# Side-chain requirements of a minibinder against MntR

A binder that covers a hydrophobic patch must also accommodate the charges around it, since stripping water from a charged group is costly unless a partner is supplied. The largely helical site considered here, on the transcriptional regulator MntR from Pirellulaceae, posed this problem with its mixture of nonpolar, acidic and basic side chains.

Target sequence: MRKPSTRSSPTKNQHESVRKDHAIETAQDYVEAIDDLIAEKGECRLVEIARRFAVSHVTANRTVARLKRDGFVQSEPYGPISLTASGRRMAIESRRRHEIVLRFLKTLGVREETAVLDAEGMEHHVSEETLQAMERYVQRETETAEETNSSGKNPVAVNTKPRRRG

Starting minibinder: SREESRRIFLQAFRIFFFLFENRIPKGSPVFREAIARARALRERLRQMGEDGAVLAHIVELLERDAEAAQ

Co-folded model of the target and the binder:
Amino acid sequence: MRKPSTRSSPTKNQHESVRKDHAIETAQDYVEAIDDLIAEKGECRLVEIARRFAVSHVTANRTVARLKRDGFVQSEPYGPISLTASGRRMAIESRRRHEIVLRFLKTLGVREETAVLDAEGMEHHVSEETLQAMERYVQRETETAEETNSSGKNPVAVNTKPRRRG
Amino acid sequence: SREESRRIFLQAFRIFFFLFENRIPKGSPVFREAIARARALRERLRQMGEDGAVLAHIVELLERDAEAAQ
């Protein structure tokens, strides 16, 4: 009797996929933070990254070293950290994703504090198709809310002219 | 876990956007089945001890839409 082949490799593939997704999420978060720190303080140093992420300097350094190897970050030893062109594109994209998810959650009625935390936890997991759907939903809901408010405050003008049929 | 919570949220988003993007009739059996699936996801999240506010808002919005179409 032949056994169904419904197991084994999927579990291993799922674990490897989760690890790769986590590494990408970490890279996106780091480049966004580096971009923010440069904008806020004029430069970004490793100690500030470690503090921002509540990790040890060893952990932050290992991540930054990986980002340098992967071409997203540049620095001299113990010097300030900056983004390459690729790193800057990644930071911009990460920020775009954050804003889209955040606006969507707020439009659903999620209060600000919760929406910020949930957006940070989700923004790297959604597909581009899903992000575009979120944008379309927010756009439509915003237009609907504006139309409802206008109708409620402006009486319908349909009866401004009397009908006359002789 | 947080990873499991994320997967539940993503599944709920897929349900929500499937209904919205494909303009599924709000009074249809497909729409009602989607609500039932969203409720099941919300319950799984609650059993994990998570807040579930996002999923609760999704479920409430879908339920209001279905009621308005009745």

The binder was 70 residues long, so all residues numbered above 100 belong to the target. Initially, the binder's first helix laid Phe13, Phe16, Phe17 and Phe20 across a surface that included target Phe104, Leu108, Met122, Met134 and Tyr137. Its third helix added Val54, His57 and Ile58, while binder Glu21 formed a salt bridge with target Arg136.

Nothing was measured in the laboratory: the structures were predicted, and each effect was judged by the prediction model's interface score. Every trial was made from, and compared with, the best design up to that point, called the parent sequence.

## Trial 1. F13I

The substitution F13I ranked worse than the starting design and was not kept. Binder Phe13 had rested against target Phe104, Met122 and Met134, whereas the isoleucine variant could not be placed reliably. The smaller side chain may have supplied too little nonpolar surface in this sequence, but there were no dependable contacts to confirm that.

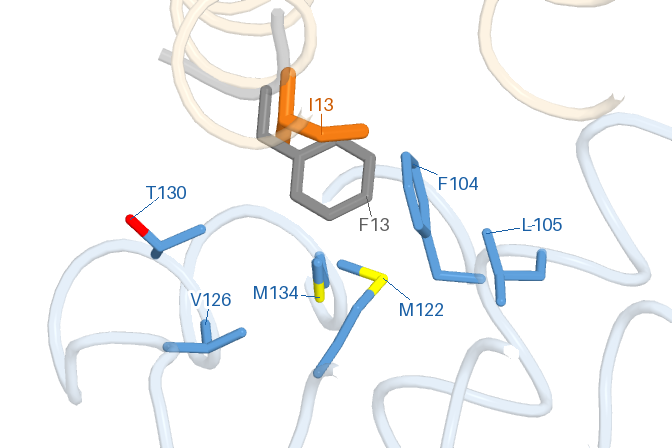
F13I is shown with the old side chain in gray, the new one in orange, and target residues, including Phe104, Met122 and Met134, in blue. Only one of the repeated predictions is pictured each time, with dashes for its possible hydrogen bonds; the text counts only contacts that most of the models share.

## Trial 2. F9Q+L10I+F16W

Together, F9Q+L10I+F16W were predicted to destabilize the complex severely, leaving the starting design in place. Binder Phe9 and Leu10 had only grazed the target, while Phe16 had lain against target Phe104, Leu108 and Tyr137. No trustworthy arrangement emerged for the variant. Crowding by the larger tryptophan was one possible cause, although the substitutions could not be separated.

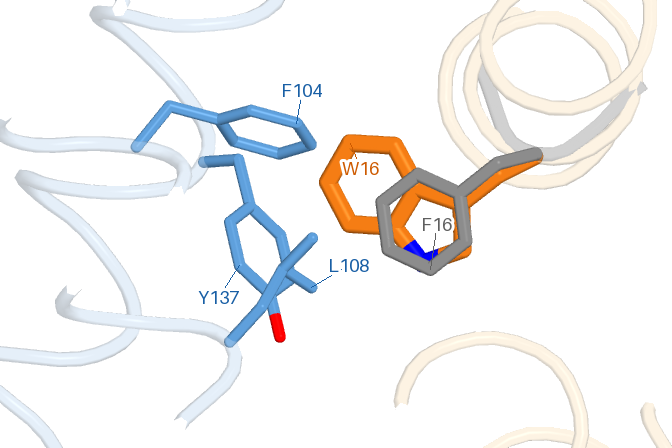
F16W is shown near target Phe104, Leu108 and Tyr137, with the variant superimposed on the earlier design's pose.

## Trial 3. F9K+F17L+R23G

The combination F9K+F17L+R23G ranked far better and became the parent sequence. Where binder Phe9 had merely brushed target Met122, Lys9 packed against it and formed a salt bridge with target Asp118. Lysine suits such a boundary because its methylene groups can cover nonpolar atoms while its amino group reaches a carboxylate. Leu17 preserved the contacts of Phe17 with target Phe104, Ala133 and Met134. In a binder loop, Gly23 made no persistent contact but removed a positive charge from the vicinity of target Arg140.

Elsewhere, binder Arg6, Phe13 and Leu61 gained contacts with target Met122, Leu105 and Leu108, respectively. Better charge complementarity was a plausible explanation, but no single substitution could be credited.

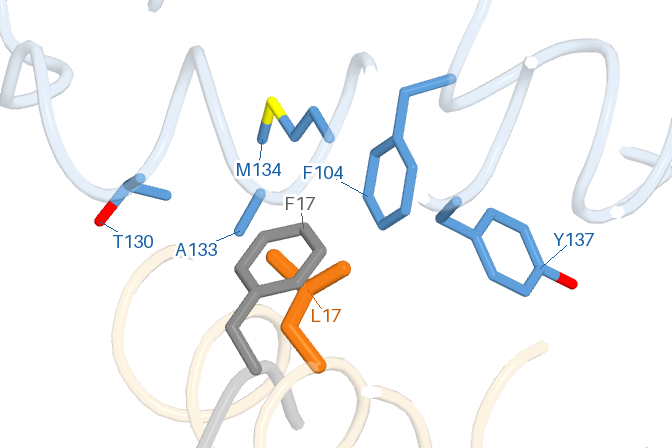
F17L is shown among target residues that include Phe104, Ala133 and Met134.

## Trial 4. F13L+E21I+H57F

By the score, F13L+E21I+H57F was far inferior to the new parent sequence, and it was discarded. Binder Leu13 still met target Phe104 and Met122 but no longer reached Leu105 or Met134. Ile21 stayed against target Ala133 without the salt bridge to Arg136, and Phe57, like the histidine, lay on target Gly109 and Val110. Reduced packing and the lost ion pair may both have contributed.

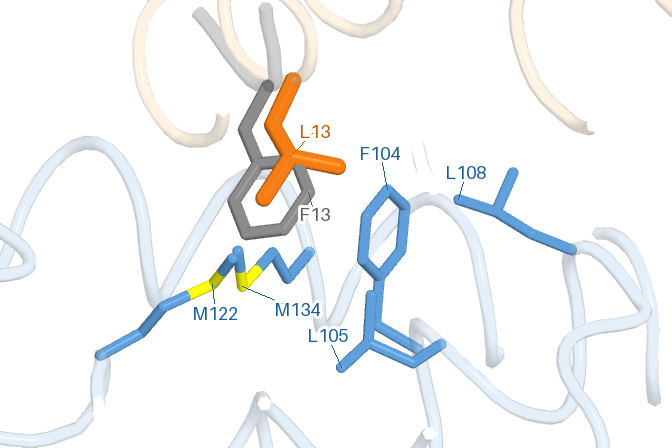
F13L is shown with target Phe104, Leu105, Leu108, Met122 and Met134.

## Trial 5. F13A+L17K+F20N

The F13A+L17K+F20N variant ranked far worse and was dropped. Binder Phe13 and Leu17 had both covered target Phe104 and Met134, and Phe20 had lain along target Arg136, Tyr137 and Arg140. The variant's position on the target was uncertain. Removing aromatic bulk while introducing a charge into the nonpolar face probably left a poor match for the patch.

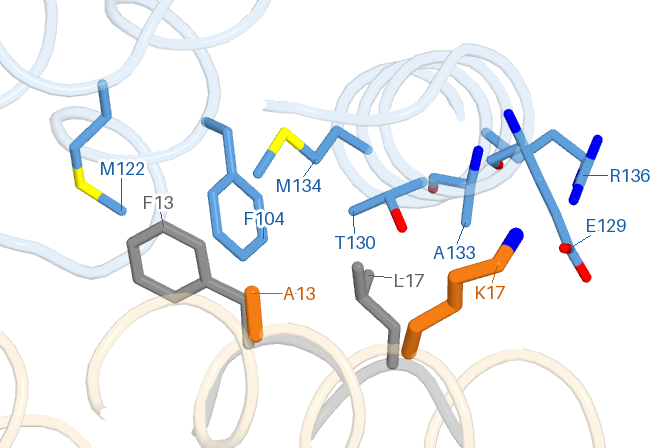
L17K and F13A are overlaid on the earlier design's pose, near target Phe104, Met122, Ala133 and Met134.

## Trial 6. F13I

Applied to the parent sequence from trial 3, F13I ranked better and was carried forward. Binder Ile13 retained target Phe104, Met122 and Met134 while giving up Leu105. In addition, binder Lys9 now packed against target Asp118, and His57 both packed against target Leu108 and hydrogen-bonded to its backbone.

The same substitution had been unfavorable in trial 1, so its predicted effect depended on the presence of F9K+F17L+R23G. With those in place, a more compact side chain may have allowed both contacting helices to settle closer to the target.

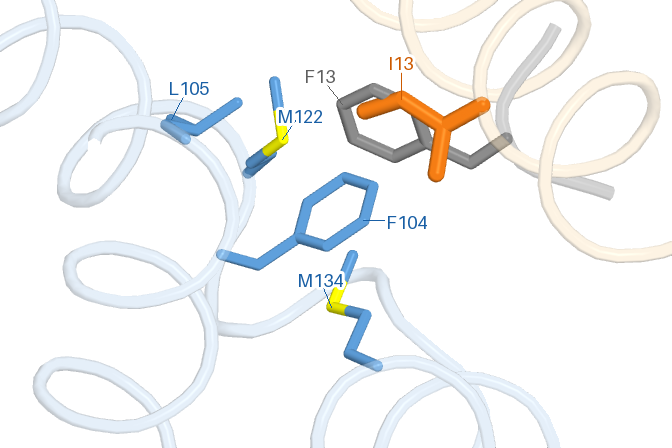
F13I is shown against target Phe104, Leu105, Met122 and Met134.

## Trial 7. F16L

F16L was predicted to be harmless, ranking about level with the parent sequence, and was not adopted. Binder Leu16 kept target Phe104 and Tyr137 but lost Leu108, while neighboring Leu17 gained a contact with Tyr137. An aromatic ring thus appeared dispensable here, perhaps because the binder's third helix also covered Leu108.

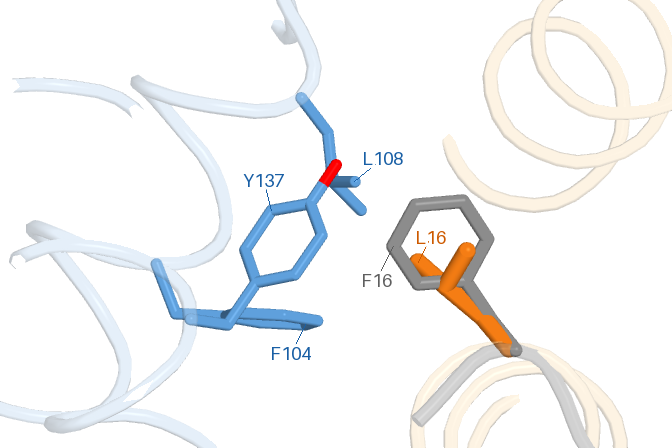
F16L is shown beside target Phe104, Leu108 and Tyr137.

## Trial 8. L10D+E21K+R64Q

The set L10D+E21K+R64Q was predicted to be very harmful and was rejected. Binder Leu10 had packed against target Met122 and His125, but Asp10 made no lasting contact, and Arg6 also lost Met122. Reversing the charge at position 21 exchanged the salt bridge with target Arg136 for one with Glu129. Position 64 had no steady partner in either form. The new ion pair evidently did not compensate, and lost nonpolar packing was a likely contributor.

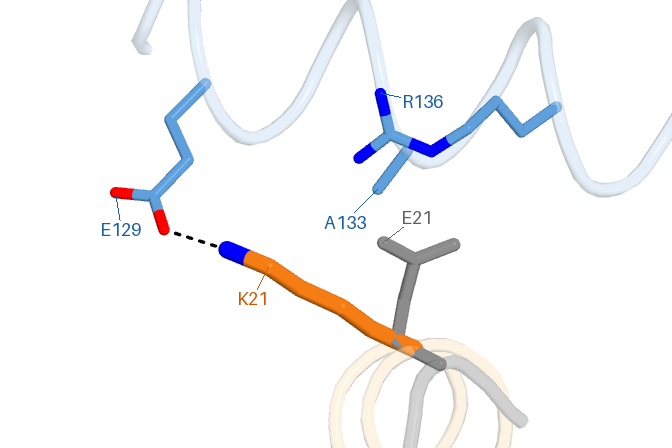
E21K is shown with target Glu129, Ala133 and Arg136.

## Trial 9. F20Q

With F20Q the ranking was essentially unchanged, and the parent sequence stood. Binder Phe20 had contacted target Arg136, Tyr137 and Arg140, whereas Gln20 retained only Tyr137. Binder Glu21 gained a salt bridge with Arg140, which may have offset the lost packing on this partly charged surface.

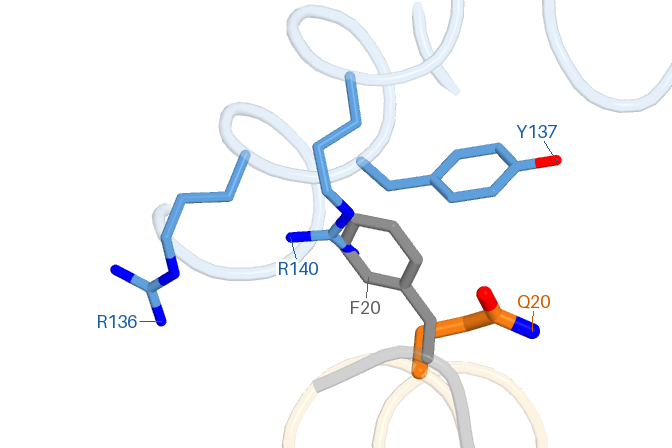
F20Q is shown alongside target Arg136, Tyr137 and Arg140.

## Trial 10. I13V+F16Y+A53F

Introducing I13V+F16Y+A53F gave a design that was far inferior by the score and was not retained. Binder Val13, one carbon smaller than isoleucine, kept target Phe104 but lost Met122 and Met134. Tyr16 gained a hydrogen bond to target Tyr137 but left Phe104. Binder Phe53 packed against target Val110, which alanine had scarcely reached, while Val54 lost target Leu105 and His57 lost its hydrogen bond to the backbone of target Gly109. Poorer coverage of the nonpolar center probably outweighed these peripheral gains.

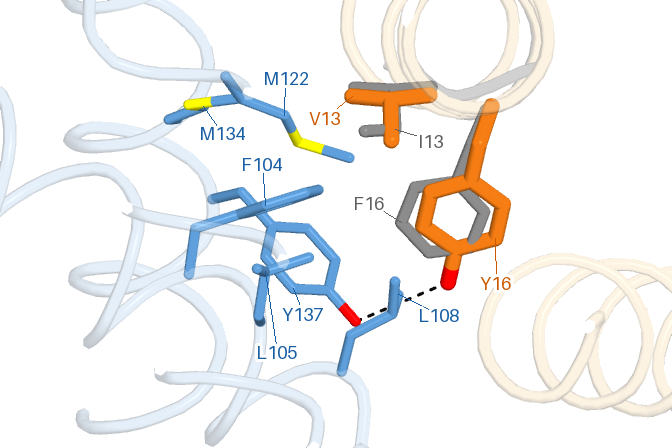
F16Y and I13V are shown with target residues including Phe104, Met122, Met134 and Tyr137.

## Trial 11. R14L

R14L was neutral by the score, so the arginine remained. Binder Leu14 packed against target Thr130, which Arg14 had only skimmed, but Leu10 lost its contact with target His125. The gain and the loss may have roughly cancelled.

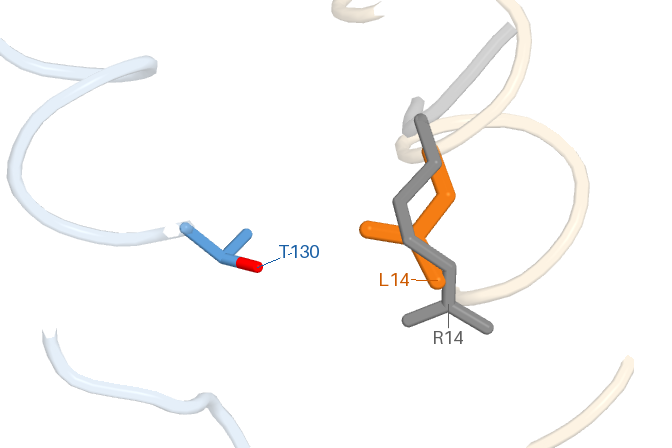
R14L is shown next to target Thr130.

## Trial 12. L17I+F20N+E21K

The substitutions L17I+F20N+E21K were predicted to destabilize the complex and were set aside. Binder Ile17 held target Phe104 and Ala133 but not Met134, and Asn20 kept only target Tyr137. Lys21 lost the salt bridge to target Arg136 and made just glancing contact with Glu129 and Arg140. A polar residue at position 20 had been tolerated in trial 9, but Glu21 was now unavailable to compensate, and the altered branching at position 17 may have added to the cost.

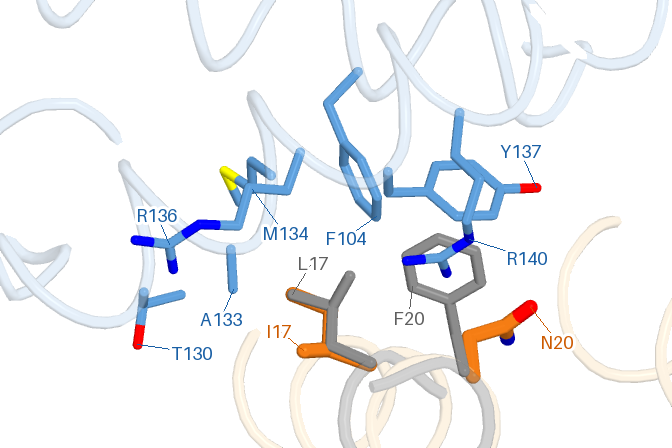
L17I and F20N are shown near target Phe104, Ala133, Met134, Arg136 and Tyr137.

## Trial 13. I13L

On its own, I13L ranked worse, and isoleucine was retained. Binder Leu13 kept target Phe104 and Met122 and gained Leu105, but lost Met134. Because the two side chains are isomers, the result pointed to shape rather than size, and suggested that reaching Met134 mattered more than reaching Leu105.

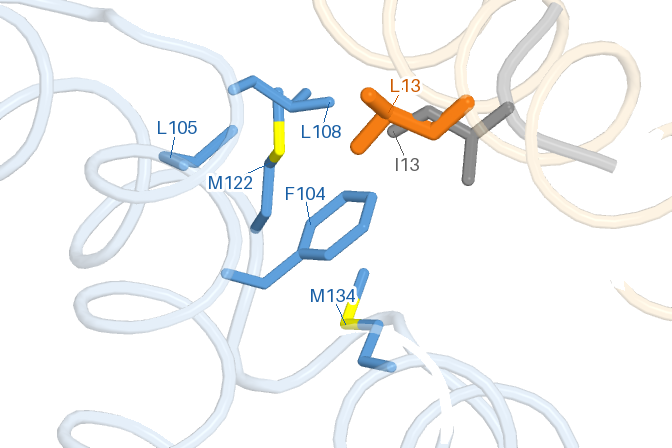
I13L is shown among target Phe104, Leu105, Leu108, Met122 and Met134.

## Trial 14. R6S+F20W+A68W

The R6S+F20W+A68W variant ranked about the same as the parent sequence and did not replace it. Binder Ser6 gave up target His125, kept Met122, and hydrogen-bonded to the backbone of Gly121. Nearby, binder Glu3 and Arg7 picked up His125, and Arg2 hydrogen-bonded to the backbone of target Leu117. Trp20 had the same partners as Phe20, while Trp68 found no steady one.

Against these gains, binder Phe16, Glu21 and Leu61 lost their packing with target Phe104, Ala133 and Leu108, respectively. The interface seemed to have been redistributed without net benefit.

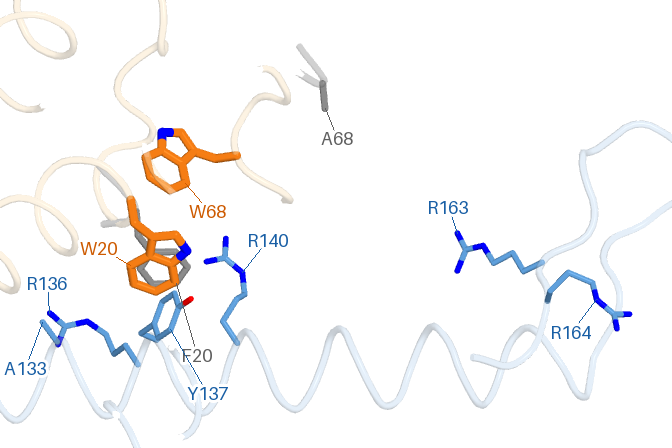
F20W and A68W are shown with target Ala133, Arg136, Tyr137, Arg140, Arg163 and Arg164.

## Trial 15. K9F+F20Q+G23R

K9F+F20Q+G23R, which restored two starting residues, was inferior by the score and was not kept. Binder Phe9 could not form the salt bridge with target Asp118 and hardly met Met122, while Arg23 again placed a positive charge near target Arg140. Gln20 contacted target Tyr137 and made a backbone hydrogen bond to Arg140. Elsewhere, binder Leu10 lost Met122 and His57 lost its hydrogen bond to target Leu108. Since F20Q alone had been neutral, one or both reversions were the likelier cause.

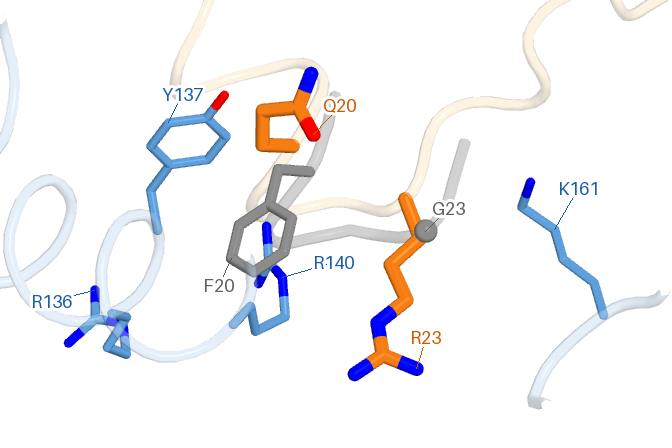
F20Q and G23R are shown near target Arg136, Tyr137 and Arg140.

## Trial 16. R6L+L10K+A68I

In combination, R6L+L10K+A68I were predicted to be harmful, and the parent sequence was unchanged. Binder Leu6 touched target Gly121 instead of Met122 and His125. Lys10 preserved the contacts of Leu10 with those two residues, and position 68 still had no steady partner. The loss of arginine's reach, or a new charge beside Met122, could have been responsible, but the contacts did not distinguish between them.

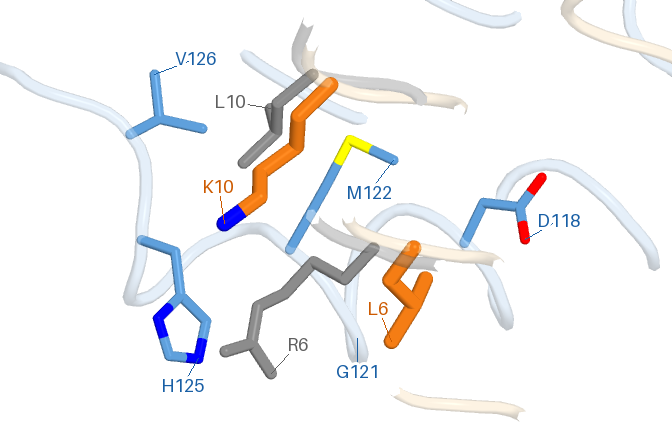
R6L and L10K are shown beside target residues including Gly121, Met122 and His125.

## Trial 17. I13R

The single substitution I13R ranked far worse and was rejected. Binder Ile13 had nestled against target Phe104, Met122 and Met134, whereas no reliable binding mode was predicted with arginine. A long, charged side chain presumably could not be buried among residues that offered it no countercharge.

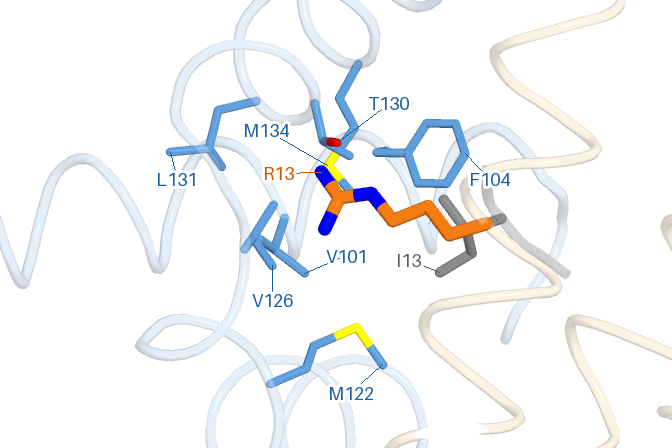
I13R is superimposed on the earlier design's pose, among target residues including Phe104, Met122 and Met134.

## Trial 18. I13L+F20Y+A68K

The design carrying I13L+F20Y+A68K ranked worse and was not adopted. Binder Leu13 again lost target Met134, Tyr20 kept target Tyr137 and Arg140 but not Arg136, and Lys68 made no persistent contact. Binder Glu21 gained a salt bridge with Arg140 and Val54 met target Asp118, but His57 and Ile58 no longer packed against target Leu108. Given trial 13, I13L may have been enough to account for the decline.

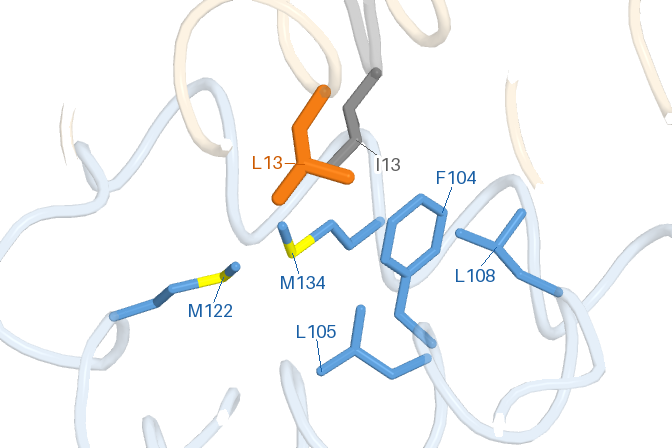
I13L is shown facing target Phe104, Leu105, Leu108, Met122 and Met134.

## The resulting design

The best design was that of trial 6, which carried F9K+F13I+F17L+R23G. It ranked far better than the starting design, and its interface was predicted with confidence.

Final sequence: SREESRRIKLQAIRIFLFLFENGIPKGSPVFREAIARARALRERLRQMGEDGAVLAHIVELLERDAEAAQ

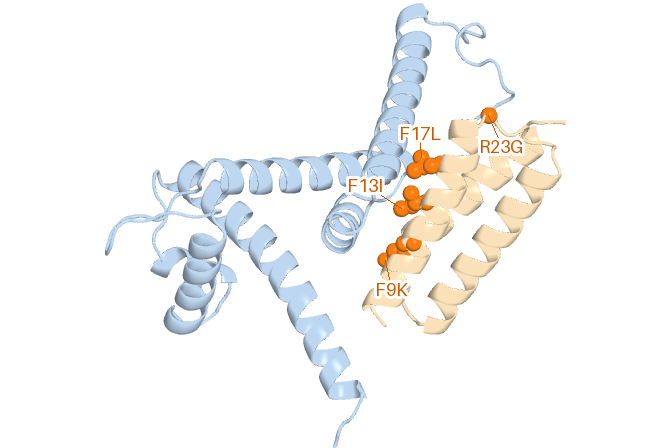
The whole final complex is shown with the target in pale blue, the binder in pale orange, and the side chains that differ from the start as orange spheres.

## What the target wants from a binder

The predictions favored a nonpolar core at binder positions 13, 16 and 17, covering target Phe104, Met122 and Met134. Position 13 was especially sensitive. Isoleucine was preferred, though only after F9K+F17L+R23G, and every leucine or valine variant there missed Met134 and ranked lower. Position 16 accepted phenylalanine or leucine, and either residue reached Met134 from position 17. On the third helix, binder Val54, His57, Ile58 and Leu61 extended the interface over target Leu105 and Leu108 through Val110, with His57 supplying hydrogen bonds to the backbone, although none was tested alone.

Around this core, the predictions favored complementary charges: binder Lys9 opposite target Asp118, Glu21 opposite Arg136, and no positive charge at position 23 near Arg140. Binder Arg6 and Leu10 covered target Met122 and His125. These preferences were inferred from combined substitutions and were therefore less certain. Position 20 was more permissive, tolerating glutamine and, in combination, tryptophan, while position 14 tolerated leucine.

The predictions disfavored designs that placed charge in the core, shrank position 13 to valine or alanine, or put aspartate at position 10. Added peripheral contacts did not rescue any variant that lost its modelled packing against target Met134.